Designing a minibinder against Streptomyces HPr

The site on the phosphocarrier protein HPr from an unclassified Streptomyces posed a mixed chemical problem. Exposed leucine and methionine side chains lay among small polar residues, with arginines to one side, so a binder had to cover a greasy patch while accommodating hydroxyls, backbone groups and positive charge. All structures and binding effects described here were computed, and none was measured.

Target sequence: MPERHATVLCSQGLHARPAAAFARAAAETSHRITVRRTDGNPVSGSSTLMLMSLGLKEGEQVVLASDDETAGPALDHLAALLATELDGQ

Starting binder, 83 residues: SEKKSKEEQVEAGEQILELLLDDEDDRFELLEEIAKVLRKAETYDNIEVTITFETSDGKTITVTVKIKNEDDNKPVFTITKQQ

Computed backbone of the complex, before any changes:
């Protein structure tokens, strides 16, 4: 079960705009993507509201995962997106 | 269909906000209000809340948000505008 660790670098945290951008990217991968805080339960990476529910702030780490063994490149891409502002573009 | 992935149902619920609210900032502000409810909830099982939201142009809308956790931490969202 592939996993990737990533750090949220959105300067205002994973608020609505970056969360929506991430959720769209996750949905476009066609893999089942989950996101969790290092000490938390996973949520769907394609749900804007669930991502926002995590309360992720700049500098906090997350774990991206999939139950699809082929998802490694998609997880790498999504992890790289968290290192951007993701502000709707 | 009713057996589509629950992730698609969540996306459809969020897309309804684009039909209800023309202003992108209003849509994101409403999402923030919903997220505040989710952060306070101990479980996502059978949450039903009504949110009254004032748009940037001074109108008031009321939406009902239903959240059901039907598939191991994959809640399904339904957003319905009330007039």

In the starting model, the binder's second helix lay across target A16, L49, M52 and S53. Binder E14, on the first helix, hydrogen-bonded to target T48 and the backbone of T48 and L49, while binder D25 paired with target R17. Each variant was made from the incumbent, the best design so far, and compared with it. Mutations always refer to the binder.

The first variant was E7->Q/L31->M. E7, on the first helix, had grazed target S46, and L31, on the second, had packed against target A16, L49 and M52. The pair was predicted to be neutral and was not kept. Q7 made no steady contact, while M31 held L49 and M52 and traded A16 for T48, suggesting that another flexible hydrophobe could do leucine's job.

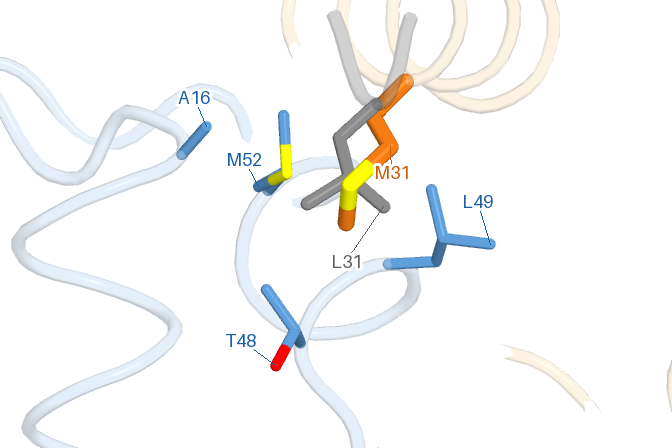
L31->M beside target A16, T48, L49 and M52, with the old side chain gray, the new one orange and target residues blue. Here and below, any dashes link polar atoms that lie close in one sampled model; only those that persist from model to model count as bonds in the text.

E32->A/I34->L/A35->R/L38->V altered the second helix. E32 had touched target H15, A16 and M52 and hydrogen-bonded to the A16 backbone; I34 had rested on L49, A35 on M52, and L38 on L49 and S53. This combination was predicted to be strongly deleterious, and no reliable pose emerged. Arginine may have been too large for alanine's place against M52, but no mutation was tested separately.

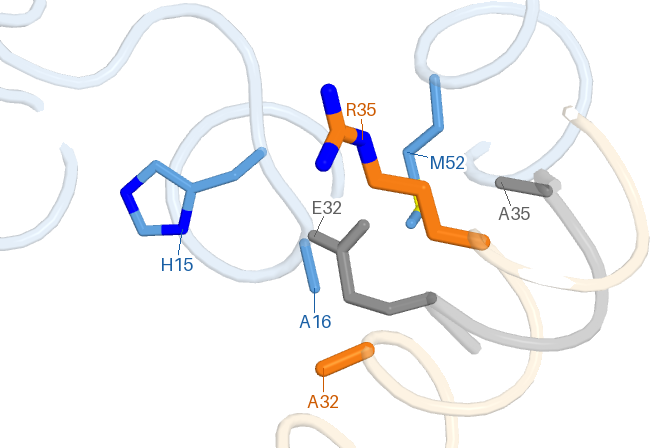
E32->A and A35->R near target H15, A16 and M52.

L31->Y put an aromatic ring where leucine had met target A16, L49 and M52. The predicted effect was neutral, so the incumbent stayed. Y31 packed on T48, L49 and M52, while binder E14 gained contact with target S47 and binder F28 with target A20. There was evidently room for a ring, with no clear reward here.

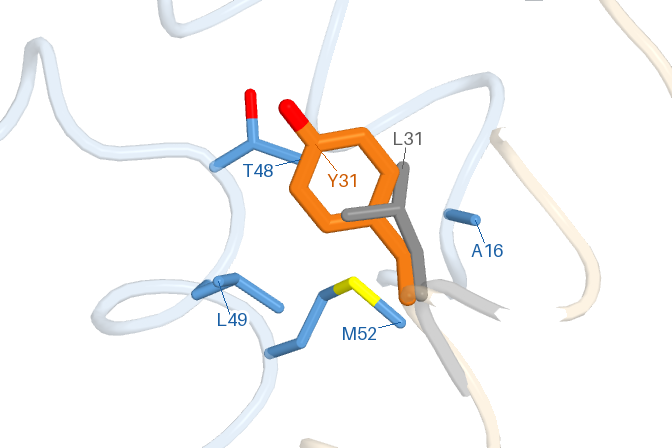
L31->Y with target A16, T48, L49 and M52.

Next came E14->A/D25->L/F28->L/F77->M. Besides the polar contacts of E14 and D25, this affected F28, which had lain against target A16 and R17, and F77, on the third strand, which had covered target L49 and M50. The variant was predicted to be deleterious and could not be placed with confidence. Losing the hydrogen bonds and salt bridge together was a plausible cause, though altered packing may have contributed.

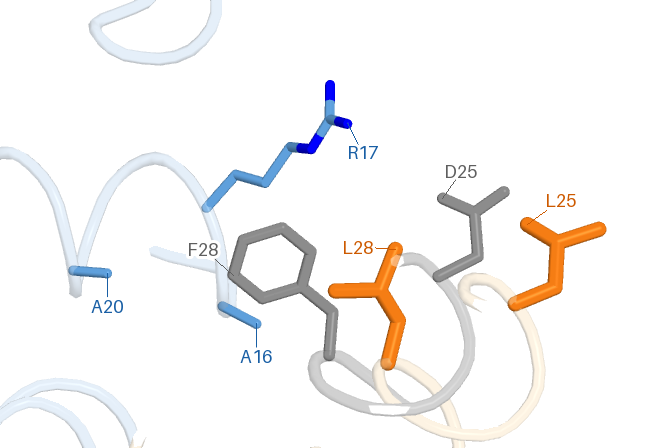
F28->L and D25->L near target A16, R17 and A20.

N73->S changed a loop residue with no steady target contact. It was predicted to be neutral, and serine likewise stayed clear of HPr.

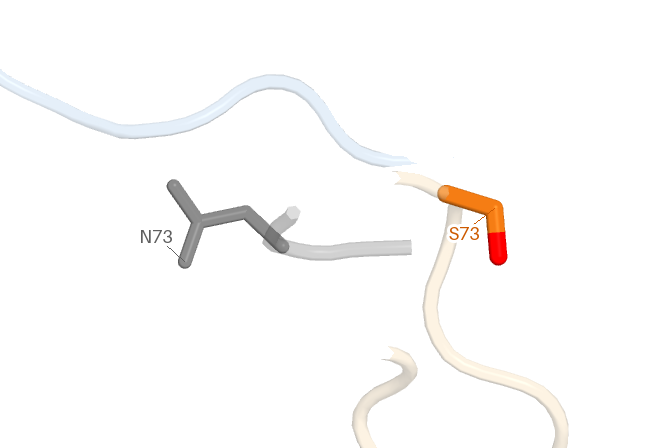
N73->S, with the old binder laid onto the new pose and no target residue close enough to draw.

E7->Y/E14->D/D25->N/F77->Y revisited the glancing contact with target S46, the hydrogen bonds around T48, the salt bridge to R17 and the packing on L49 and M50. Together these were predicted to be neutral. Y7 had no steady partner, D14 kept only a hydrogen bond to T48, N25 hydrogen-bonded to R17, and Y77 packed as phenylalanine had. These mostly conservative replacements probably preserved enough of the original chemistry.

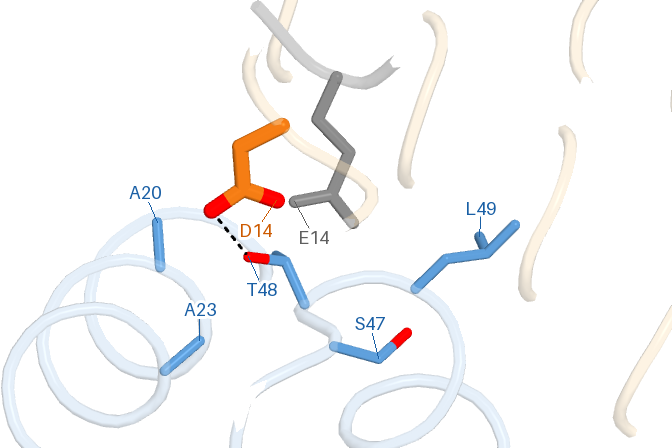
E14->D among target A20, A23, S47, T48 and L49.

E11->L replaced a first-helix glutamate that had no lasting hold on the target. The prediction was again neutral, and the leucine found nothing on HPr to pack against.

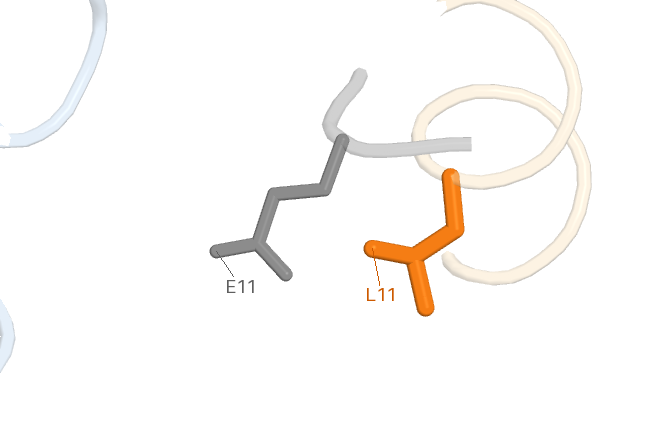
E11->L, with the old binder superimposed on the new pose and no target residue near enough to show.

E11->I tried a branched alternative at the same unengaged position. It too was predicted to be neutral. Isoleucine made no steady contact, so hydrophobicity here apparently offered little.

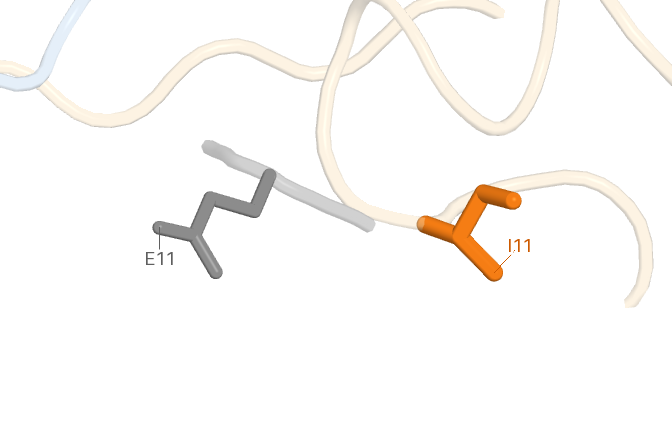
E11->I, with the old binder overlaid on the new pose and no target residue within drawing range.

E7->Q/E14->Q removed the charges from the residue brushing target S46 and the one bonded around target T48 and L49. The result was predicted to be neutral. Q7 was unengaged and Q14 only skimmed A20 and T48. The contacts did not explain this tolerance, which cautioned against calling the E14 hydrogen bonds indispensable.

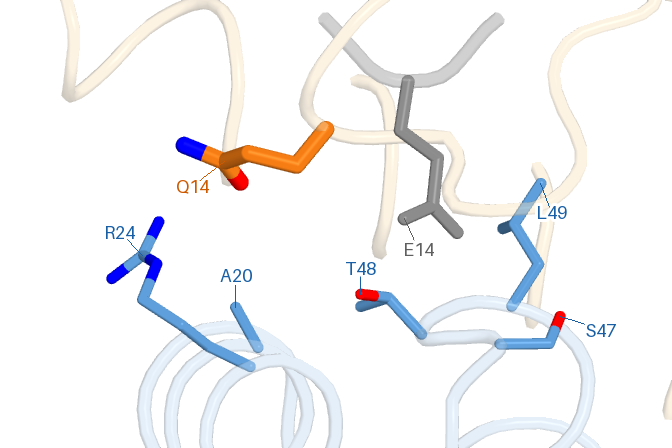
E14->Q with target A20, R24, S47, T48 and L49.

E42->Q/Q82->N changed residues on the second helix and third strand, neither in steady contact with HPr. This variant was predicted to be beneficial and became the incumbent. Neither new side chain engaged the target. Elsewhere, binder E14 gained target S47, F28 gained A20, L31 moved from A16 to T48, and E32 lost its contacts with A16. These small rearrangements gave no clear explanation for the gain.

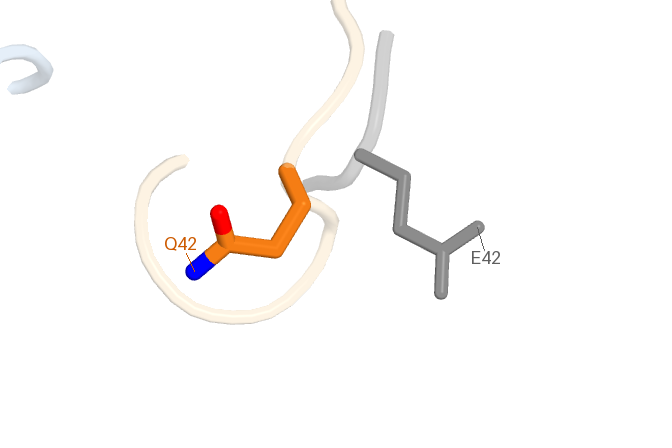
E42->Q, with the old binder laid onto the new pose and no target residue close enough to draw.

On that background came Q9->A/L31->Y/I67->F/D72->Q. Q9, on the first helix, had no steady contact; L31 had packed on target T48, L49 and M52; and I67, on the second strand, had touched target M50. Loop residue D72 had formed a salt bridge with target R32, packed on T34 and S44, and shared a backbone hydrogen bond with S44. The set was predicted to be beneficial, and all of it was carried forward.

Y31 retained leucine's partners, whereas A9, F67 and Q72 made no steady contacts. The pose shifted: binder E7 reached target M50 and the S44 backbone, and binder V10 met target L49. Meanwhile binder Y44 released target M50 and S53, and binder N73 lost a hydrogen bond to the target P42 backbone. Closer engagement of the first helix may have helped, but no single mutation could be credited, and L31->Y alone had earlier been neutral.

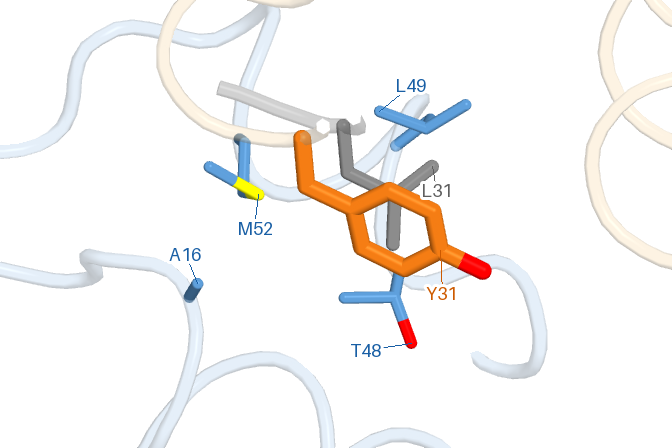
L31->Y against target A16, T48, L49 and M52.

In E14->S/F28->I, the glutamate had been hydrogen-bonded to target S47, T48 and the backbone of T48 and L49, and the phenylalanine had covered target A16, R17 and A20. The predicted effect was strongly deleterious, with no trustworthy pose. As with the earlier alanine, a much smaller residue at 14 had accompanied an aliphatic one at 28, so their effects could not be separated.

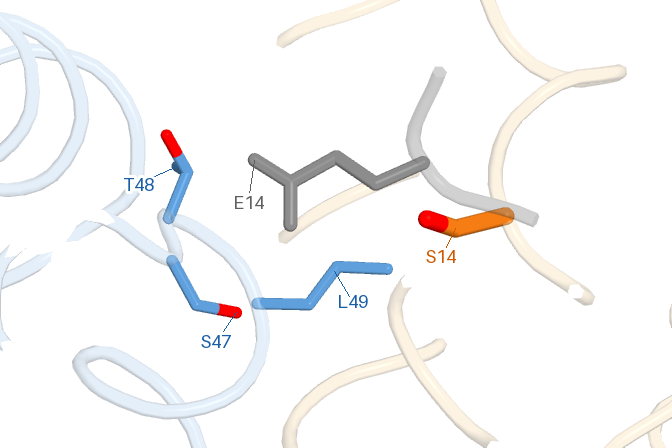
E14->S beside target S47, T48 and L49.

E24->D shortened a second-helix side chain that had formed a salt bridge with target R17. This was predicted to be neutral and was not adopted. D24 lost steady contact, implying that this particular bridge was dispensable.

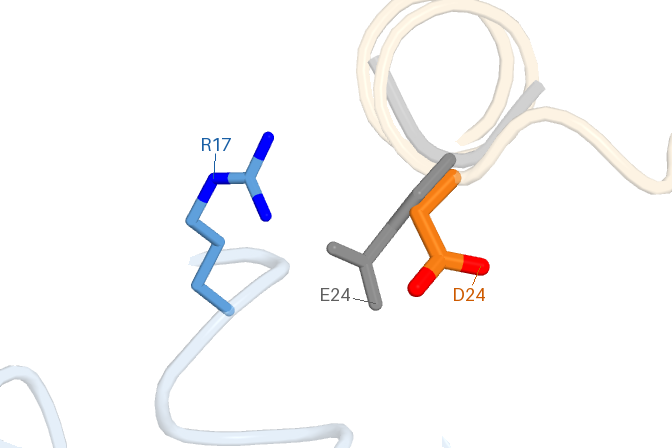
E24->D near target R17.

F28->D exchanged the ring lying on target A16, R17 and A20 for a small acid. Predicted to be beneficial, it gave a new incumbent. D28 still packed on A16 and now formed a salt bridge with R17. Binder E24 also packed against R17, although binder R27 came close to that like charge. This isolated mutation suggested that pairing with the arginine was worth more than covering it with a ring.

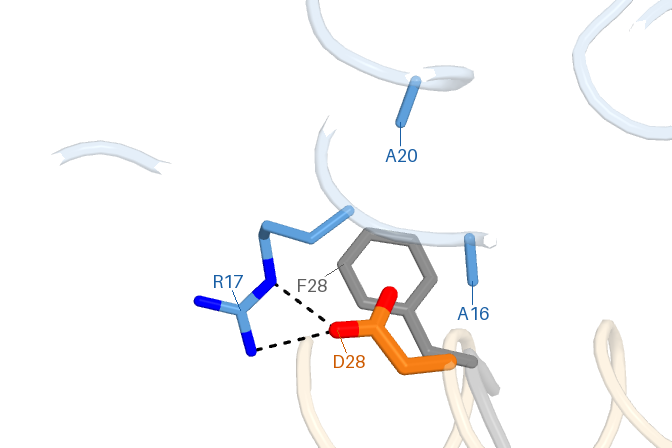
F28->D with target A16, R17 and A20.

K6->I/D45->K changed a first-helix residue and a loop residue, both without steady target contacts. The pair was predicted to be deleterious and was dropped. Neither replacement engaged HPr, but binder E7 gained packing on target S44 and binder E14 lost its hydrogen bond to the target L49 backbone. That loss was a doubtful explanation, given the earlier tolerance at 14.

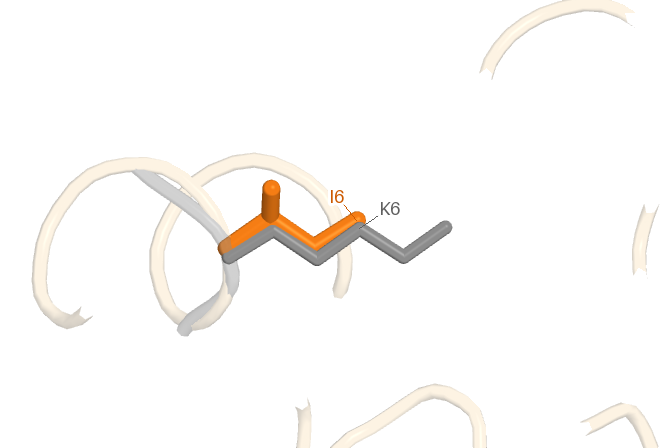
K6->I, with no target residue close enough to draw.

E24->P replaced the glutamate that had packed against and paired with target R17. The mutation was predicted to be neutral, leaving the incumbent in place. Proline hardly touched R17, and binder D25 and D28 presumably sufficed as its partners.

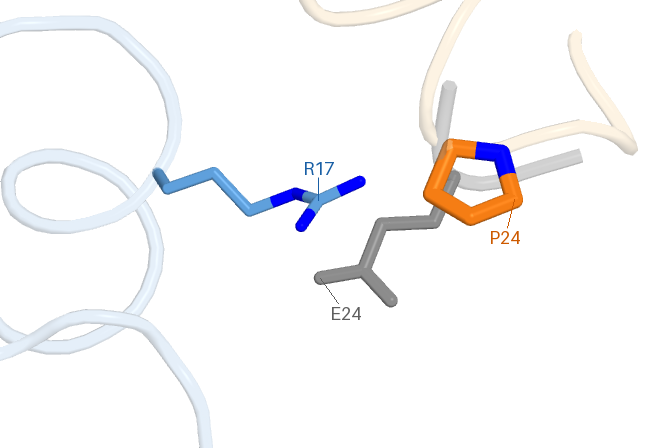
E24->P beside target R17.

The best design overall carried Q9->A/F28->D/L31->Y/E42->Q/I67->F/D72->Q/Q82->N. It was predicted to be far better than the start, with a confidently modelled interface.

Final binder: SEKKSKEEAVEAGEQILELLLDDEDDRDELYEEIAKVLRKAQTYDNIEVTITFETSDGKTITVTVKFKNEDQNKPVFTITKNQ

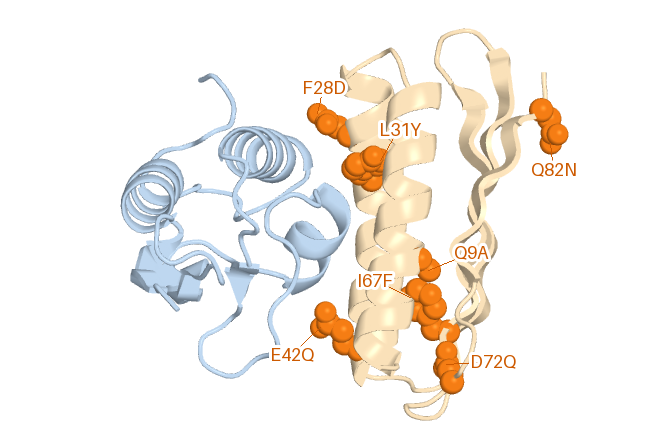
The final complex, with the target pale blue, the binder pale orange and side chains that differ from the start as orange spheres.

The predictions favored covering target L49, M50 and M52 with largely hydrophobic side chains, supplied by binder V10, Y31, I34, A35 and L38. Position 31 accepted leucine, methionine or tyrosine. Around that patch, the final model placed hydrogen bonds from binder E14 to target S47, T48 and the L49 backbone, and from binder E7, E32, R39 and Q42 to the backbone of target S44, A16, M52 and S53, respectively. Target R17 was best served by nearby acids, most clearly aspartate at binder 28, while 25 tolerated asparagine and the acid at 24 was optional.

The predictions argued against pairing alanine or serine at binder 14 with an aliphatic residue at 28, and against remodelling the second helix's packing face wholesale, including a bulky charge at 35. Hydrophobes at 11 brought no predicted gain, and even mutations away from the interface could move the prediction in either direction.